Fitting a nanobody to a core-binding domain

The surface this nanobody covers is built from helices and adjoining loops, where aromatic rings, small alanines and acidic side chains lie close together. It belongs to a core-binding (CB) domain-containing protein from a Calditrichota bacterium.

The target sequence, possibly one domain of that protein: MNSYELINSYLDYLYHHQYPSQIIERRELTFNRFLKTYGELNHANIIDFMAANDFLRRRTYNLLKIDLICLLSFLRHHMLIDDSLFRQIDKEIDGF

The starting nanobody: QVQLQESGGGVVGPGGSLRLACAFSGRPASIFAAAWFRQTPGEERDFVAAISRSGLATSYGDFVEGRFTITRDNAKNTVNLQMNFLKPEDTADYYCAAKKKGPDGTTEEYWGQGTQVTVSS

Predicted starting complex, target first:
Amino acid sequence: MNSYELINSYLDYLYHHQYPSQIIERRELTFNRFLKTYGELNHANIIDFMAANDFLRRRTYNLLKIDLICLLSFLRHHMLIDDSLFRQIDKEIDGF
Amino acid sequence: QVQLQESGGGVVGPGGSLRLACAFSGRPASIFAAAWFRQTPGEERDFVAAISRSGLATSYGDFVEGRFTITRDNAKNTVNLQMNFLKPEDTADYYCAAKKKGPDGTTEEYWGQGTQVTVSS
Repeated sequence: MNSYELINSYLDYLYHHQYPSQIIERRELTFNRFLKTYGELNHANIIDFMAANDFLRRRTYNLLKIDLICLLSFLRHHMLIDDSLFRQIDKEIDGF
Repeated sequence: QVQLQESGGGVVGPGGSLRLACAFSGRPASIFAAAWFRQTPGEERDFVAAISRSGLATSYGDFVEGRFTITRDNAKNTVNLQMNFLKPEDTADYYCAAKKKGPDGTTEEYWGQGTQVTVSS
């Protein structure tokens, strides 16, 4: 699956599990901006994206981090990324 | 060690433009993010703009409203802030900041000494 399909699968999951619309809209905006910027959802691009946002106010950065970790957890659960890659990314963004 | 040196500040009339530059020296290859902040006397510093190592991801403070553009030139080890449509409210000391990973994996933060921008009628 390409990165667009991965993100759309996640957004569809949120919709079908009746997540609040404000959460779905926020995550859609964030991940569509990510794909417009980078073109591909991969380890290097994720770290680059989070690093640029590390200067934001802590509340804003923490929401962004939560949204990203939720996407990655969904991908891990569906065996689209492995556990070691998930843990590596999680550790690296915690170091911000 | 990384050292940051700002340049490009000055005096300009309202509606004018300035271009700030921040030069990195030392061992800048491990810098993963850079930013501009500004500060007026008696106030806390305000976030202006940030840019990722690749130069692709940027973020801006709300007051920027599309007037400023941050860019990064990794070949020259510089980060630039193009400031257009300047207002008297933009008068401040502008500081460059950078973040890198230290040897123990912790984030180290570096600051320049600042460059003054004055917007006066």

All structures and binding outcomes here are computational estimates, and none has been measured. Numbering runs sequentially along each chain and follows no antibody scheme. Residues belong to the binder unless marked as the target's, and CDR1, CDR2 and CDR3 are its binding loops. Each variant is built on and compared with the reference, the best design so far.

Problem: What does Ser52→Pro + Thr107→Tyr, in CDR2 and CDR3, do to the starting design?

Solution: It brings a predicted loss. Ser52 hydrogen-bonds to target Asp48, and Thr107 to the backbone of target Gly95. Proline has no hydroxyl to offer, which may matter, but the variant has no reliable pose to inspect.

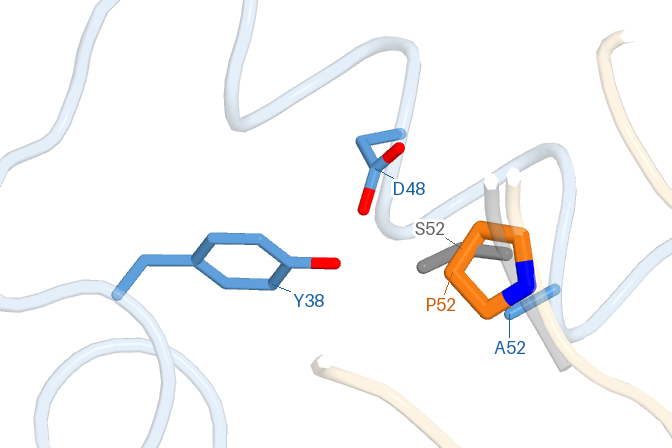
Ser52→Pro near target Asp48 and Ala52, with the old side chain gray, the new one orange and target residues blue. In every panel, a dashed line is a polar contact in that particular model; the discussion ignores those that don't recur across predictions.

Problem: How does Ser52→Arg + Lys99→Asn fare?

Solution: A large loss is predicted. In the reference, Lys99 of CDR3 forms a salt bridge with target Asp54 and lies against target Phe55. The new arrangement is uncertain, but neutral asparagine cannot keep that bridge, and arginine may crowd position 52.

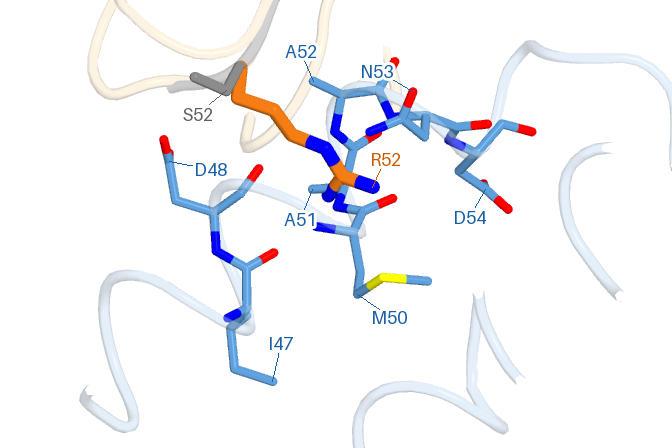
Ser52→Arg, laid onto the earlier pose, near target Asp48, Ala51 and Ala52.

Problem: What follows from Ala33→Asn + Glu109→Arg, in CDR1 and CDR3?

Solution: The predicted loss is large. Ala33 rests against target Ala51 and Phe55, while Glu109 only grazes that ring. Polar asparagine plausibly suits this nonpolar spot poorly, though the new contacts are unresolved.

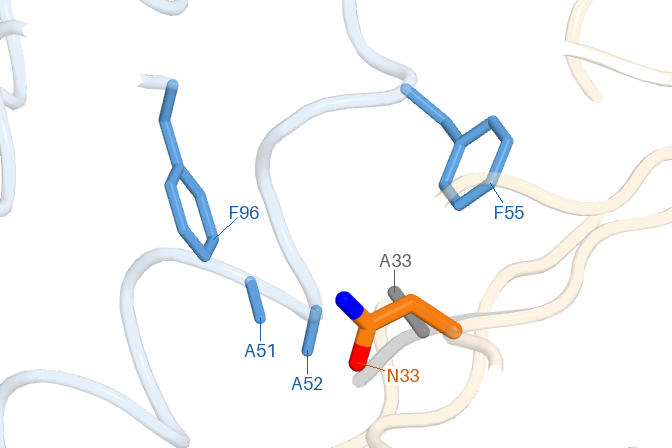
Ala33→Asn beside target Ala51 and Phe55.

Problem: What about Ser54→Arg + Ala57→Asp, both in CDR2?

Solution: This pair gives a predicted loss. Ser54 hydrogen-bonds to target Asp48, and Ala57 sits against target Tyr38. Pressing a carboxylate onto that ring may be costly, but no dependable pose confirms it.

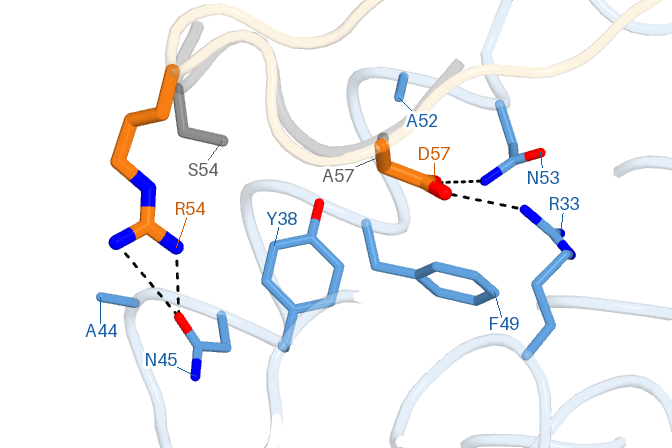
Ser54→Arg + Ala57→Asp near target Tyr38 and Asn45.

Problem: How does Ala33→Val + Ser54→Ala + Ala98→Leu, spanning all three loops, compare?

Solution: It shows a large predicted loss. Alanine removes the hydroxyl that bonds to target Asp48, while valine and leucine add bulk near target Phe55. With the binder's placement unclear, no single mutation can be blamed.

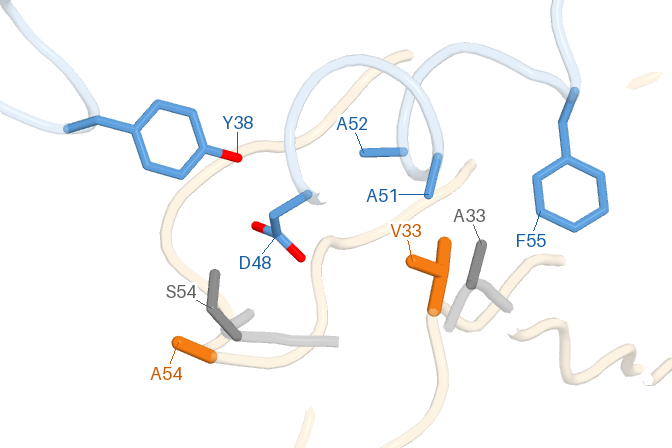
Ala33→Val + Ser54→Ala with target Asp48, Ala51 and Phe55.

Problem: What happens with Phe32→Tyr + Ala33→Val in CDR1?

Solution: The result is a predicted gain, and this becomes the reference. Tyr32 keeps the ring's contacts with target Ala51 and Phe96 and adds a hydrogen bond to target Asp54. Val33 reaches target Ala52 as well as Ala51 and Phe55. Together these appear to outweigh what disappears elsewhere: Ala50's contact with target Phe55, and the hydrogen bonds from Arg53 to target Asp48 and from Thr107 to target Gly95.

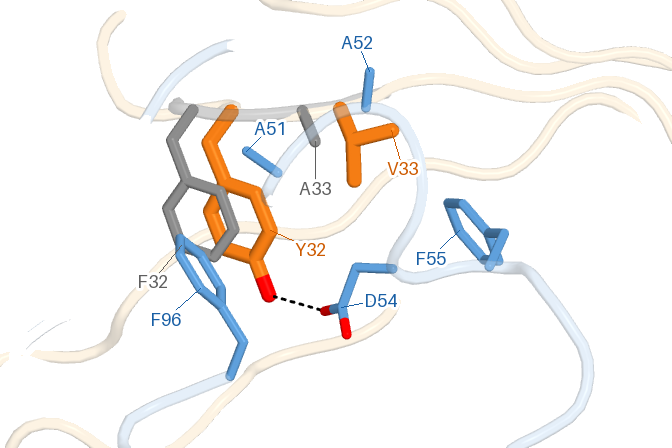
Phe32→Tyr + Ala33→Val among target Ala51, Ala52, Asp54, Phe55 and Phe96.

Problem: Where does Val33→Phe + Ala98→Thr lead?

Solution: It leads to a large predicted loss. Val33 already fits against the target's Ala51, Ala52 and Phe55, whereas Ala98 hardly meets the target. A phenyl ring may overfill the valine's space, though no trustworthy pose emerges.

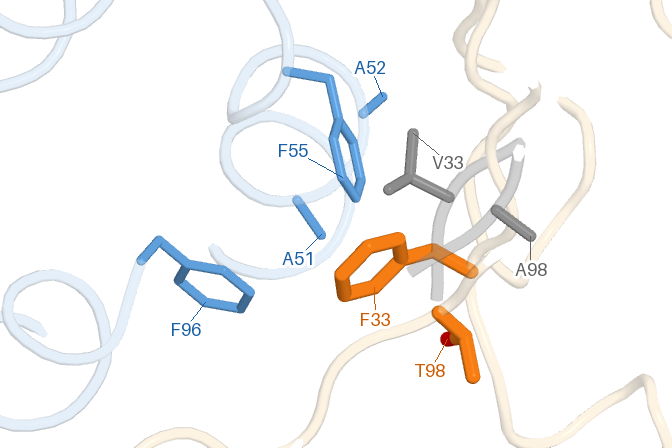
Val33→Phe + Ala98→Thr near target Ala51, Ala52 and Phe55.

Problem: What is the effect of Pro28→Thr + Ser54→Ala + Thr107→Ile?

Solution: A loss is predicted. Position 28 in CDR1 makes no lasting contact either way, and position 107 still only brushes target Gly95. The likelier costs are hydrogen bonds: Ala54 gives up those to target Asp48, and Lys101 loses its bond to the backbone of target Gly95.

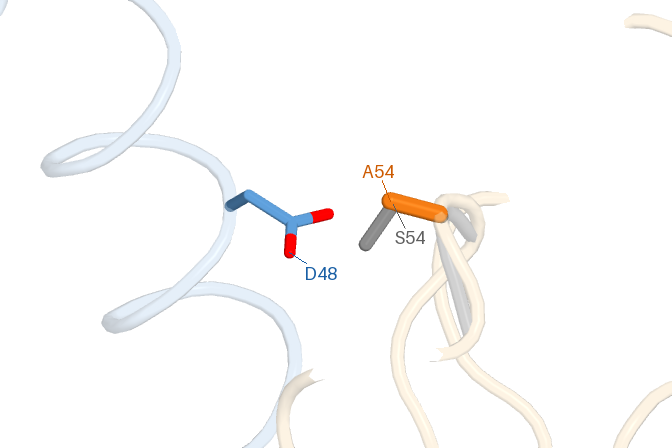
Ser54→Ala beside target Asp48.

Problem: How does Tyr32→Phe + Val33→Ala + Leu56→Arg turn out?

Solution: It suffers a large predicted loss. The CDR1 reversions surrender the hydrogen bond to target Asp54 and the packing against target Ala52. In CDR2, Arg56 keeps leucine's contact with target Tyr38 and bonds to the backbone of target Thr37 and Tyr38. Ala50 regains target Phe55, and Ser59 bonds to the backbone of target Ala52, yet these additions evidently do not compensate.

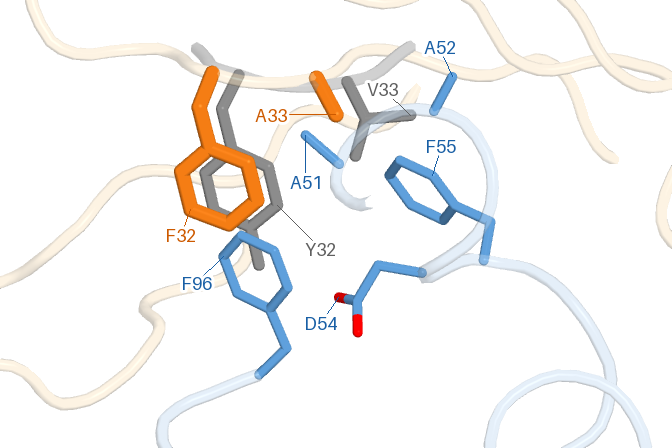
Tyr32→Phe + Val33→Ala with target Ala52, Asp54 and Phe55.

Problem: What comes of Ile31→Glu + Leu56→Arg?

Solution: The prediction is a large loss, without a settled pose. Ile31 in CDR1 has no steady partner, while Leu56 leans on target Tyr38. Arginine at 56 now features in two losses, hinting that a nonpolar side chain suits that ring better.

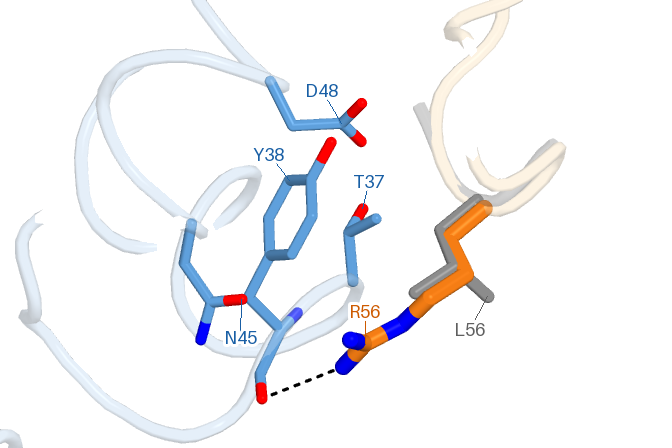
Leu56→Arg near target Thr37 and Tyr38.

Problem: How does the interface respond to Ser52→Val + Ser54→Tyr?

Solution: With a large predicted loss. Both serines hydrogen-bond to target Asp48 in the reference. Valine's side chain cannot do so, and tyrosine holds its hydroxyl much farther out, though where either settles is unknown.

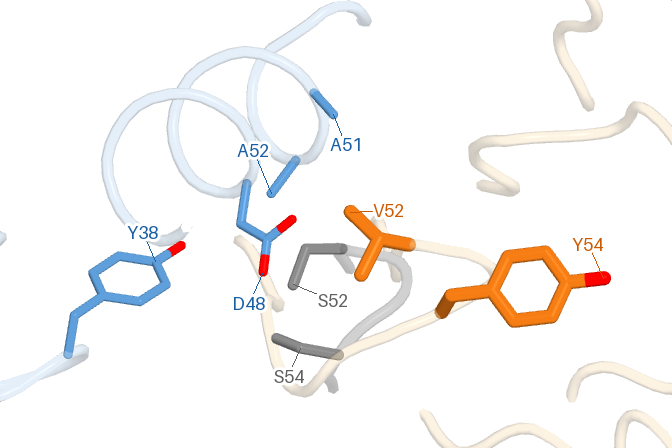
Ser52→Val + Ser54→Tyr around target Asp48 and Ala52.

Problem: What does Ala34→Leu + Ala35→Trp do at the end of CDR1?

Solution: It causes a large predicted loss. Ala35 lies against target Phe55, which Ala34 scarcely reaches. The variant cannot be placed reliably, but tryptophan probably takes up room that the target's ring needs.

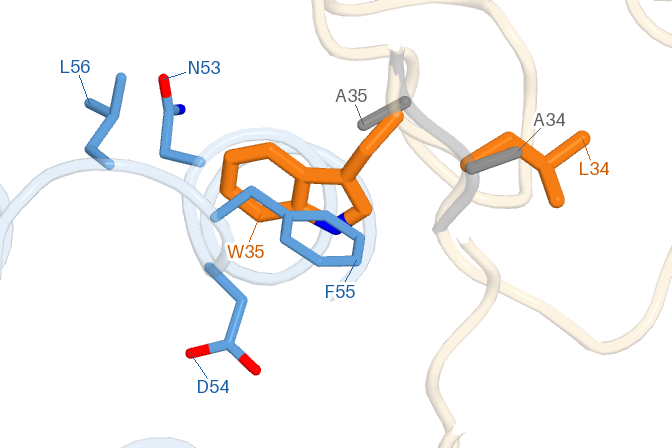
Ala34→Leu + Ala35→Trp, laid onto the earlier pose, near target Phe55 and Leu56.

Problem: What should we expect from Ser52→Gly + Ser54→Ala + Lys100→Ala?

Solution: A gain is predicted, and all three mutations carry forward. Gly52 and Ala54 only skim the target, abandoning the serines' hydrogen bonds to target Asp48, and position 100 in CDR3 has no stable contact before or after. The contacts do not explain this result.

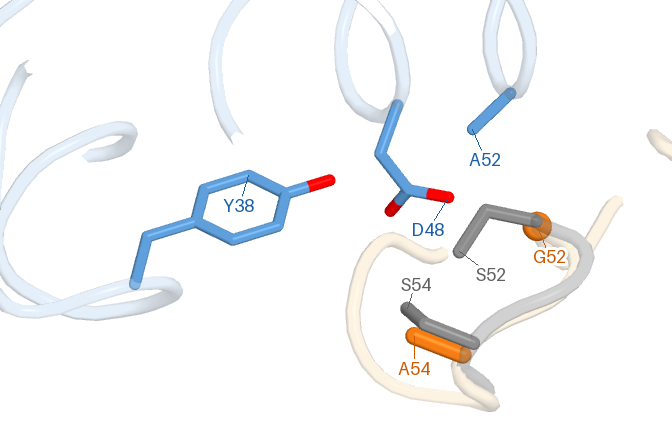
Ser52→Gly + Ser54→Ala with target Tyr38, Asp48 and Ala52.

Problem: How does Gly52→Leu + Arg53→Tyr compare with this reference?

Solution: Here the predicted loss is large. Gly52 and Arg53 make only glancing contact with target Ala52 and Asp48, respectively. The new geometry is undetermined, but every larger replacement for serine at 52 has accompanied a loss, suggesting limited room.

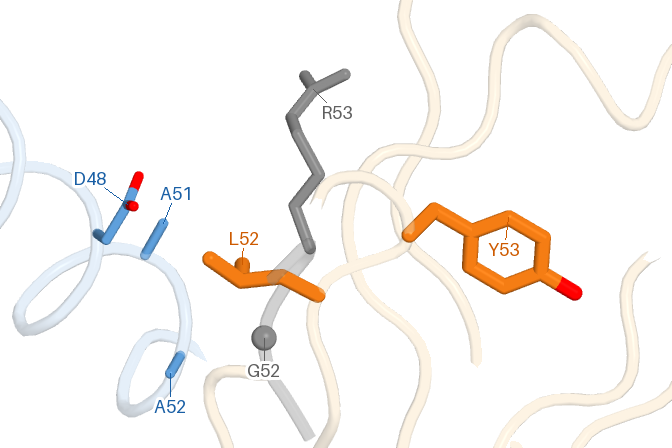
Gly52→Leu + Arg53→Tyr near target Asp48, Ala51 and Ala52.

Problem: And Tyr32→Ile + Arg53→Val?

Solution: This produces a large predicted loss and no clear pose. Arg53 contributes little contact, so suspicion falls on isoleucine, which lacks both the ring that meets target Phe96 and the hydroxyl that bonds to target Asp54.

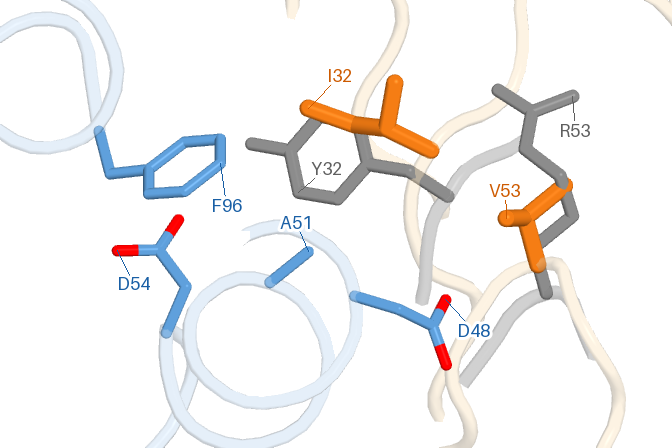
Tyr32→Ile + Arg53→Val with target Asp48, Asp54 and Phe96.

Problem: What results from Gly52→Val + Thr107→Leu?

Solution: The pair incurs a large predicted loss. Gly52 only grazes target Ala52, as Thr107 does target Gly95, so little direct contact is at stake. Crowding at 52 is again plausible, although the new contacts cannot be read.

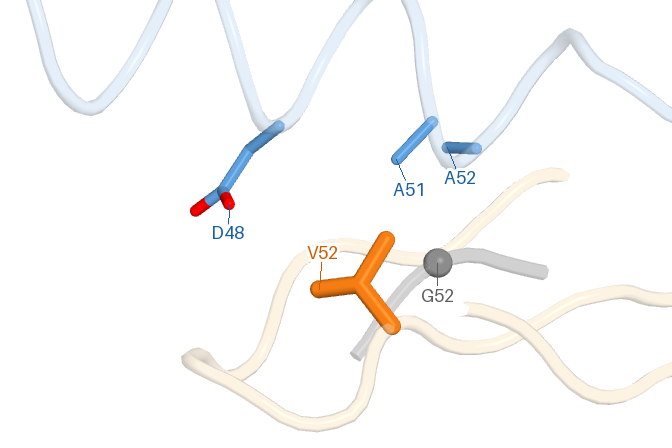
Gly52→Val beside target Asp48, Ala51 and Ala52.

Problem: How does Ala54→Arg + Ala98→Leu fare?

Solution: It earns a predicted gain and becomes the reference. Where alanine hardly reaches target Asp48, Arg54 forms a salt bridge with it, hydrogen-bonds to target Asn45 and lies along target Tyr38. Leu98, like alanine, just brushes target Phe55. The contacts point to arginine, though no variant isolates it. Both mutations appear in earlier losses, so their surroundings seem to matter.

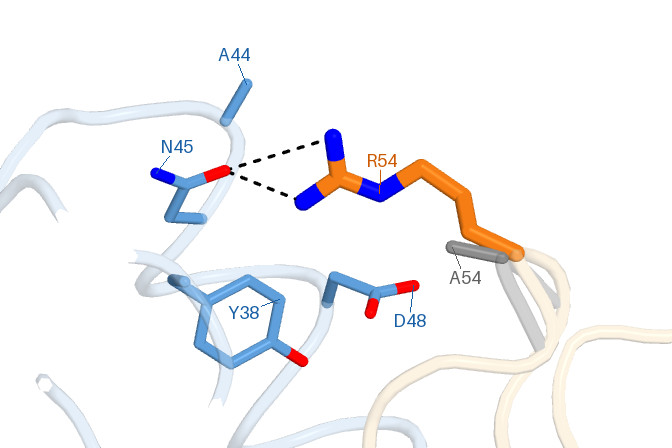
Ala54→Arg among target Tyr38, Asn45 and Asp48.

Problem: What happens with Tyr32→Phe + Ala97→Gln?

Solution: A large predicted loss follows. Phenylalanine cannot keep the hydrogen bond to target Asp54, and glutamine puts a longer, polar side chain where Ala97 of CDR3 meets target Phe55. Either could be responsible, and the pose is too uncertain to decide.

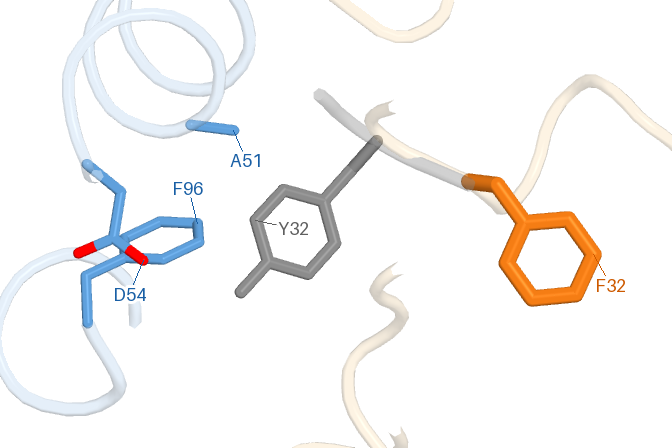
Tyr32→Phe with target Ala51, Asp54 and Phe96.

The best design overall carries Phe32→Tyr + Ala33→Val + Ser52→Gly + Ser54→Arg + Ala98→Leu + Lys100→Ala. It shows a large predicted gain over the start, with a confidently modelled interface.

Its sequence: QVQLQESGGGVVGPGGSLRLACAFSGRPASIYVAAWFRQTPGEERDFVAAIGRRGLATSYGDFVEGRFTITRDNAKNTVNLQMNFLKPEDTADYYCALKAKGPDGTTEEYWGQGTQVTVSS

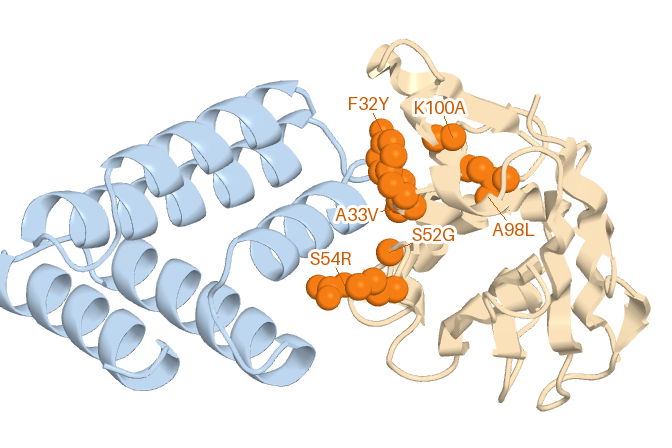
The final complex, target pale blue and binder pale orange, with side chains that differ from the start as orange spheres.

What, then, does this target want? The predictions favor a nonpolar cradle for target Phe55, made of Val33, Ala35, Ala97 and framework Phe37. Beside it, target Asp54 takes a hydrogen bond from Tyr32 and a salt bridge from Lys99, despite the like charge of target Arg58 nearby. In CDR2 they favor tiny glycine at 52, a long positive arginine at 54 for target Asp48 and Asn45, and nonpolar Leu56 and Ala57 against target Tyr38.

They disfavor bulk at 52, large or polar replacements at 33, 35 and 97, charge at 56 or 57, and removal of Tyr32 or Lys99. Because every variant combines mutations, each of these preferences remains an inference.